Researcher: How does a binder grip a mostly helical surface where hydrophobic side chains lie among acidic ones? It has to cover the former without leaving buried charges unpaired. Here the target is a plasmid stabilization system protein from Hyphomicrobiales, and the binder is a nanobody.

Target: MKYTVLFSDDAEEDVAELLEYLVPAAGEKVAKRYVDRLIDYCYSFETFPERGVFSNKRPGLRLVGYRRKATIAFQVKGDVVVIARIFHRGRNIDFGDASSDLD

Starting nanobody: EVQLVESGGGLVQPGGSLRLSCAASGFTLELYYMSWVRQAPGKGLEWIGRISYIGRARYNPSLESLVTISRDNSKNTLYLQMNSLRAEDTATYYCARGYYTGRGYDVEDFDYWGQGTTVTVSS

Computed backbone of the complex, before any changes:
Amino acid sequence: MKYTVLFSDDAEEDVAELLEYLVPAAGEKVAKRYVDRLIDYCYSFETFPERGVFSNKRPGLRLVGYRRKATIAFQVKGDVVVIARIFHRGRNIDFGDASSDLD
Amino acid sequence: EVQLVESGGGLVQPGGSLRLSCAASGFTLELYYMSWVRQAPGKGLEWIGRISYIGRARYNPSLESLVTISRDNSKNTLYLQMNSLRAEDTATYYCARGYYTGRGYDVEDFDYWGQGTTVTVSS
């Protein structure tokens, strides 16, 4: 079974903020390569999406690490995987009203 | 030097279609939110839509059925396809780079703008 992987608006903005951080720090080529691979990893959830650990703060939310630098928060809903957030190490990122228990 | 150059404007009949281009230089276009914005004569700026790094476009709801934003990363070029054009779509059309703040369509968040290309919809 293949799942449809979708990015939430918040996850899309997390990618943009990550690029804002990475481009000055490492240059466009390095930033693009890293972020492309991160996004490719997220799309790999189209198979075997039931990975990582459950967050104890939001029902159904899963957390999985990427290269010891990022945490991907996602939910599996039917045949859809929703990438909810992408937290980069050392960033203080708020889940909105109910979710500040990740980095 | 960052530059954005729009092209493809001109005179078109009502009901017609037009594709605008925005050639970017001095930066890698796909790494940034990129937007189309228009200004009808005597009116304020109106945000049309944007495309993100992931490649997903979001549109002004009032225009969503009439426009499509796409890009060609190998040409570092942004496109606006417009269909079913009406006289009220007469405007100068700009592409703009939204610098990492693309959750909305606040034009104050755009750091580079093109010179614009003019579209006139008239019989």
């Amino acid at each position: 079974m293949k799942y449809t992987v979708l990015f939430s608006d918040d996850a899309e903005e997390d990618v943009a903020e990550l690029l804002e951080y990475l481009v000055p720090a490492a240059g466009e080529k390095v930033a693009k390569r890293y972020v492309d691979r991160l996004i490719d990893y997220c799309y790999s959830f189209e198979t075997f999406p039931e990975r990582g650990v459950f967050s104890n703060k939001r029902p159904g939310l899963r957390l999985v690490g990427y290269r010891r630098k990022a945490t991907i928060a996602f939910q599996v809903k039917g045949d859809v995987v929703v990438i909810a957030r992408i937290f980069h190490r050392g960033r203080n990122i708020d889940f909105g009203d109910a979710s500040s228990d990740l980095d | 030097e960052v530059q954005l150059v729009e092209s493809g404007g001109g005179l078109v009949q009502p009901g017609g279609s037009l594709r605008l281009s925005c050639a970017a230089s001095g930066f890698t276009l796909e790494l940034y939110y990129m937007s189309w914005v228009r200004q009808a004569p005597g009116k304020g700026l109106e945000w049309i839509g944007r495309i993100s790094y992931i490649g997903r476009a979001r549109y002004n709801p009032s225009l969503e059925s009439l426009v499509t934003i796409s890009r060609d990363n190998s040409k570092n070029t942004l496109y606006l396809q417009m269909n079913s054009l009406r006289a009220e779509d007469t405007a100068t059309y700009y592409c703009a780079r939204g610098y990492y703040t693309g959750r909305g369509y606040d034009v104050e968040d755009f750091d580079y703008w093109g010179q614009g290309t003019t579209v006139t919809v008239s019989s």

Modeller: Every structure and binding effect here is computed, not measured. Numbering runs sequentially along each chain, not by an antibody scheme. Each round is compared with the parent, the best design so far.

Researcher: Does the swap I54A, in the binder's CDR2, strengthen, weaken or preserve binding?

Modeller: It weakens it greatly, by this estimate. I54 rests against target F7 and E12, whereas the alanine variant has no reliable pose. Alanine is probably too short to fill that space.

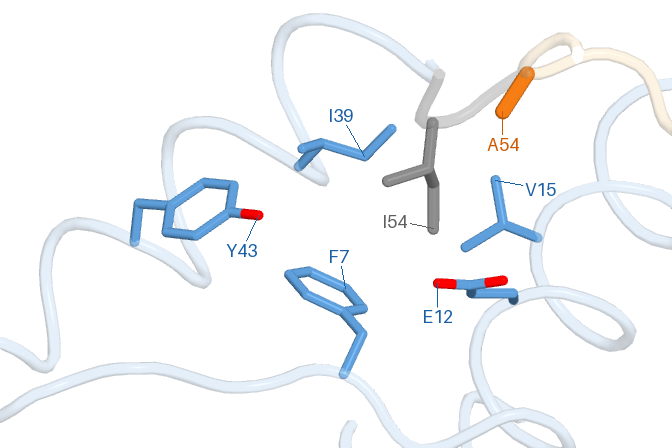
I54A beside target F7, E12 and V15, with the old side chain gray, the new one orange and target residues blue. Throughout, dashed lines are the polar contacts of just the one model drawn; the text goes by what most predictions agree on, which may be fewer bonds.

Researcher: Would Y53K+R103Y be worth keeping?

Modeller: No, predicted binding declines sharply. In CDR2, Y53 covers target V15, L19, V35 and I39 and hydrogen-bonds to D36, while CDR3's R103 has no steady partner. The variant cannot be placed confidently. Lysine plausibly suits that hydrophobic patch poorly, though neither swap is tested alone.

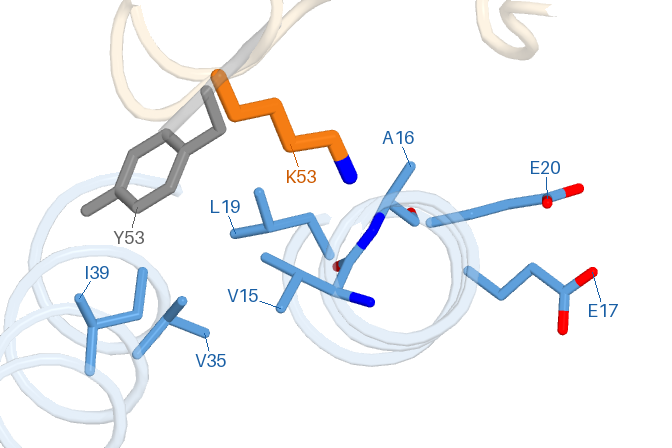
Y53K laid onto the parent's pose, near target V15, L19, V35 and I39.

Researcher: Is F27R+R56K a stronger binder than the parent, or a weaker one?

Modeller: A far weaker one, as modelled, with no dependable pose. CDR1's F27 only grazes target E28, but CDR2's R56 forms salt bridges with target D9 and E12 and hydrogen-bonds to the backbone of F7. Lysine keeps the charge without arginine's branched donor group, and losing F27 could disturb its loop. Either might be responsible.

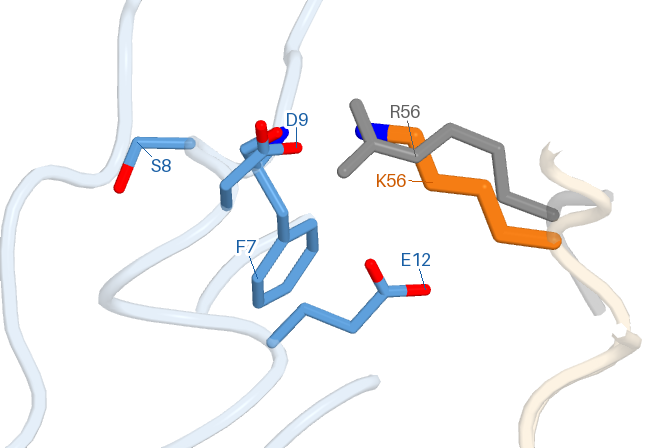
R56K laid onto the parent's pose, near target F7, D9 and E12.

Researcher: Where does I54F stand relative to the parent?

Modeller: Ahead in predicted binding, so it becomes the parent. F54 keeps the contacts with target F7 and E12 and also reaches V15 and I39, suggesting that the ring fills this hydrophobic space better. Elsewhere, binder Y53 gains a hydrogen bond to target K32, while binder R50 loses its salt bridge to target E12.

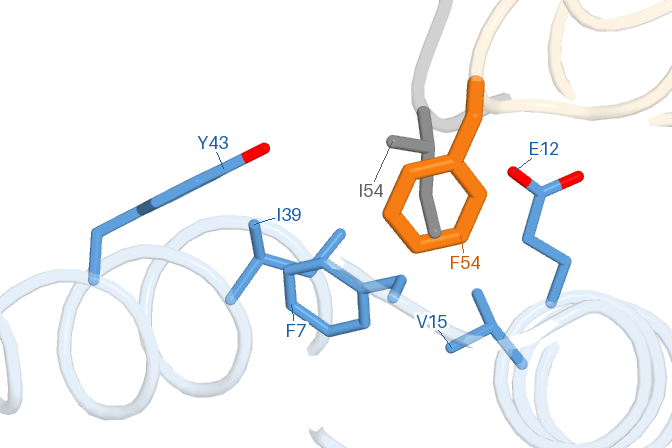
I54F among target F7, E12, V15 and I39.

Researcher: Does F54L+Y100P hurt or help?

Modeller: Neither, by prediction, so the parent stays. Leucine retains target F7, E12 and I39 but misses V15. In CDR3, proline gives up Y100's contacts with target E13, E17 and E20. Binder R50 regains its salt bridge, which may offset those losses.

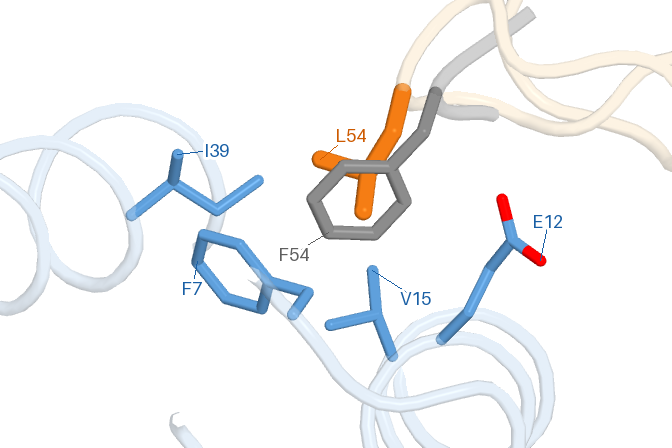
F54L among target F7, E12, V15 and I39.

Researcher: If the binder carried R56G, would binding get stronger?

Modeller: No, it is expected to weaken instead. Arginine pairs with target D9 and E12, whereas glycine makes no lasting contact. Losing that partner for the acids is the likely cost.

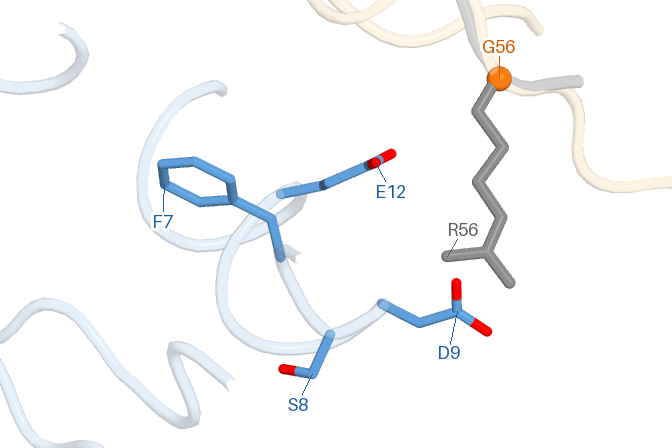
R56G beside target D9 and E12.

Researcher: What is your best estimate for Y53N?

Modeller: It weakens binding greatly, by this estimate, and leaves the pose uncertain. The parent's Y53 lies against target L19, V35 and I39 and hydrogen-bonds to K32 and D36. Asparagine can form hydrogen bonds too, but probably lacks the reach and nonpolar surface.

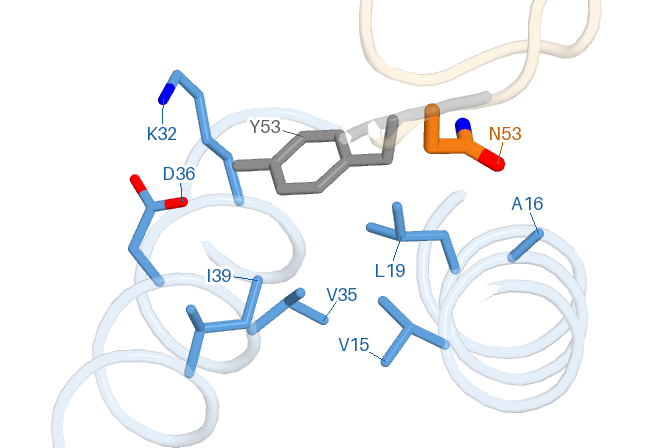
Y53N near target L19, K32, V35, D36 and I39.

Researcher: Would L31N+R56Y be worth adopting?

Modeller: No, computed binding falls steeply, and no trustworthy pose emerges. CDR1's L31 leans on target E28 and K32, and asparagine offers less hydrocarbon for that. Tyrosine cannot reproduce R56's salt bridges. Their shares of the loss cannot be separated.

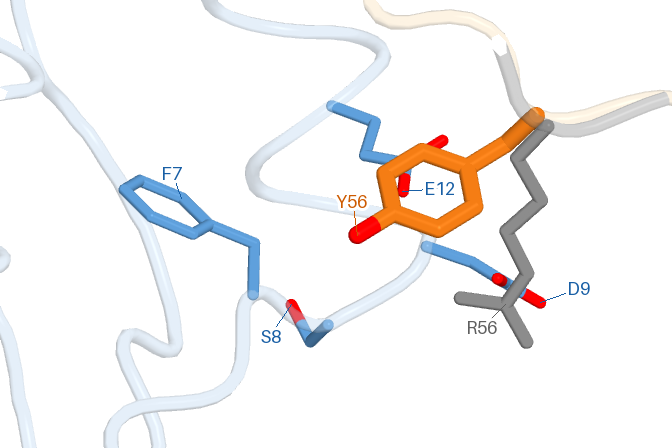
R56Y laid onto the parent's pose, beside target D9 and E12.

Researcher: Is L31I+Y53F stronger or weaker than the parent?

Modeller: Much weaker, in the prediction. I31 still touches target E28 and K32, and F53 still covers target L19, V35 and I39, but the tyrosine's hydrogen bonds to K32 and D36 disappear. That points to the missing hydroxyl, although isoleucine's different branching may contribute.

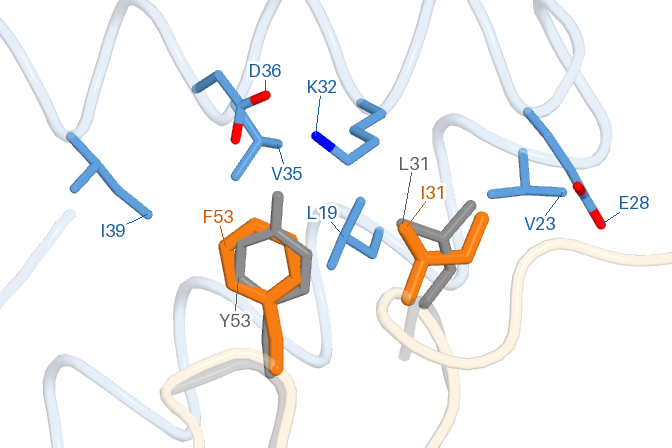
L31I+Y53F near target L19, E28, K32 and D36.

Researcher: Where does E30M+R56S stand?

Modeller: Level in modelled binding, so the parent stays. In CDR1, methionine trades E30's salt bridge with target K32 for packing against it. Serine replaces R56's salt bridges with a hydrogen bond to target E12. That bond may partly stand in for arginine, or methionine may compensate.

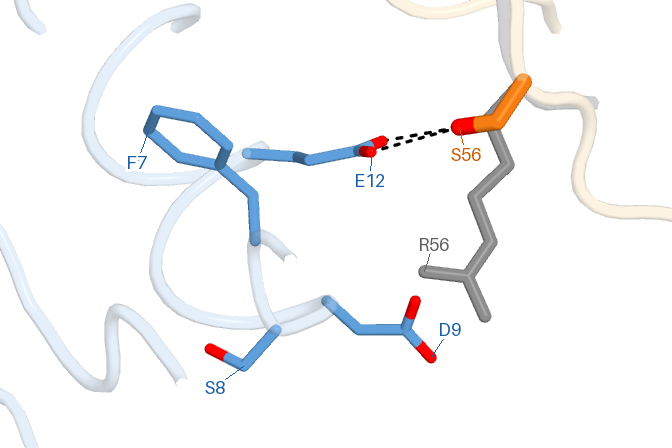
R56S beside target D9 and E12.

Researcher: Say whether F54Y hurts or helps.

Modeller: It hurts predicted binding badly. F54 nestles among target F7, E12, V15 and I39, while the tyrosine variant has no credible placement. Only a hydroxyl is added, so I infer that this largely nonpolar space cannot accommodate its bulk or polarity.

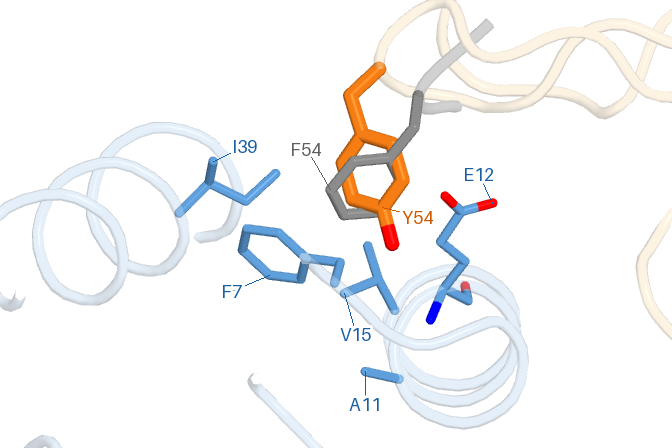
F54Y among target F7, A11, E12, V15 and I39.

Researcher: Would binding get stronger with F54Y+Y100F?

Modeller: No, it is predicted to weaken greatly, again without a reliable pose. Binder Y100 touches target E13 and E17 and has a backbone hydrogen bond with E20. The effect of removing its hydroxyl is hidden, since F54Y alone produces a large drop.

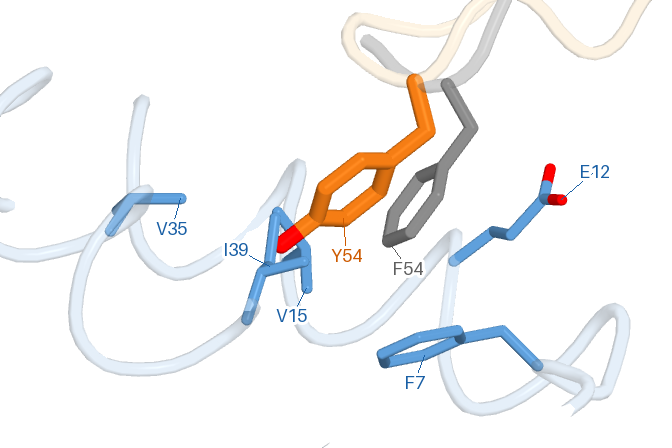
F54Y laid onto the parent's pose, near target F7, V15 and I39.

Researcher: Does T28I+Y100P strengthen, weaken or preserve binding?

Modeller: It strengthens it, by this estimate, and both swaps join the parent. In CDR1, I28 loses threonine's side-chain hydrogen bond to target E28, keeps the backbone one, and settles against E28 and K32. P100 exchanges tyrosine's contacts for packing on target L19 and E20. Binder R50 also recovers its salt bridge to target E12, while binder Y53 loses its bond to target K32. Charged side chains have hydrocarbon stems, so nonpolar packing may explain the gain, but neither swap earns sole credit.

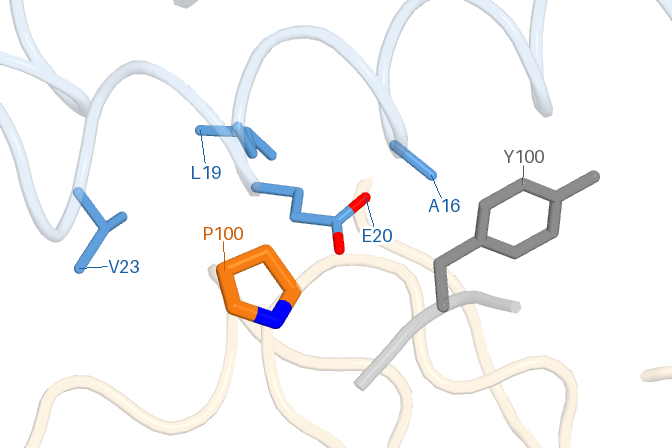
Y100P near target L19 and E20, with the old binder laid onto the new pose.

Researcher: Would S52K be worth keeping?

Modeller: No, predicted binding declines. CDR2's S52 sits against target E12 and hydrogen-bonds to it. Lysine pairs with target E13 instead, while binder R50 loses target E12 and binder R56 loses the backbone of target F7. The longer side chain seems to disrupt more than it adds.

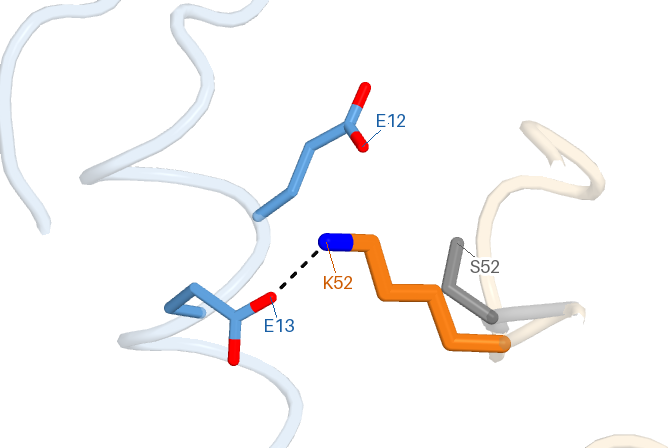
S52K beside target E12 and E13.

Researcher: Is Y99S+G102S stronger or weaker?

Modeller: Neither; it is modelled as about equivalent, and the parent stays. In CDR3, S99 trades tyrosine's contact with target P24 for a hydrogen bond to E20. S102 just brushes target E13, where glycine has no steady contact. These changes may roughly cancel.

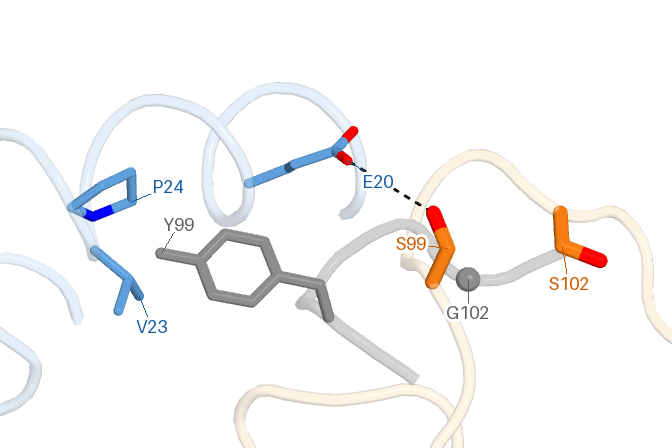
Y99S+G102S with target E20, V23 and P24.

Researcher: Where does R56L stand?

Modeller: Behind the parent in computed binding. Here R56 hydrogen-bonds to the backbone of target F7, pairs with D9 and lies along E12. Leucine merely skims E12 and, like glycine, offers no polar side chain, which probably explains the decline.

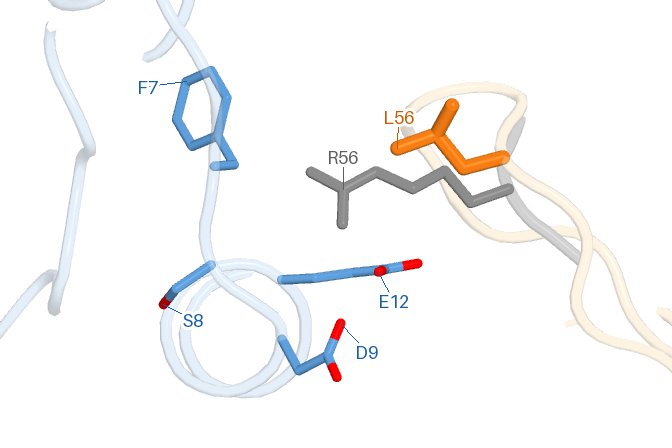
R56L beside target F7, D9 and E12.

Researcher: Which design comes out best overall?

Modeller: The one carrying T28I+I54F+Y100P. It is predicted to bind far better than the start, with a confidently modelled interface.

Final nanobody: EVQLVESGGGLVQPGGSLRLSCAASGFILELYYMSWVRQAPGKGLEWIGRISYFGRARYNPSLESLVTISRDNSKNTLYLQMNSLRAEDTATYYCARGYPTGRGYDVEDFDYWGQGTTVTVSS

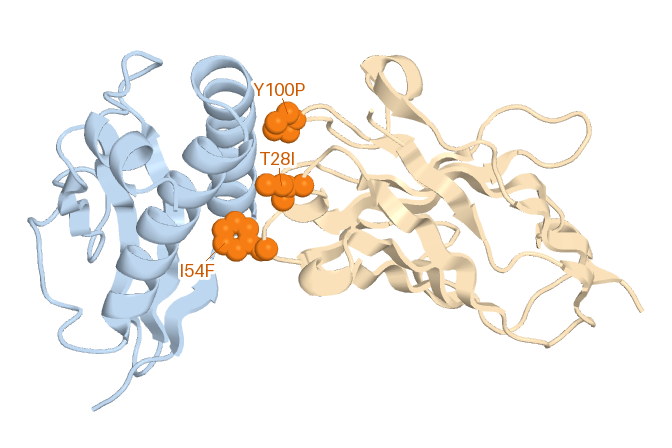
The final complex, with the target pale blue, the binder pale orange and the side chains changed by T28I+I54F+Y100P as orange spheres.

Researcher: So what does this target want from a binder?

Modeller: The predictions favor an aromatic CDR2 core: tyrosine at 53, covering the hydrophobic patch and bonding to target D36, and phenylalanine at 54, reaching target F7, V15 and I39. Around it, they favor a small serine at 52 and a polar partner for the target's acids at 56, with arginine the best supported. On the flanks, they favor binder I28 and P100 as a pair, with L31 retained.

They disfavor alanine or tyrosine at 54, asparagine at 53, and glycine or leucine at 56. They also disfavor lysine at 52: even beside acidic residues, an added positive charge can cost more in existing contacts than it gains.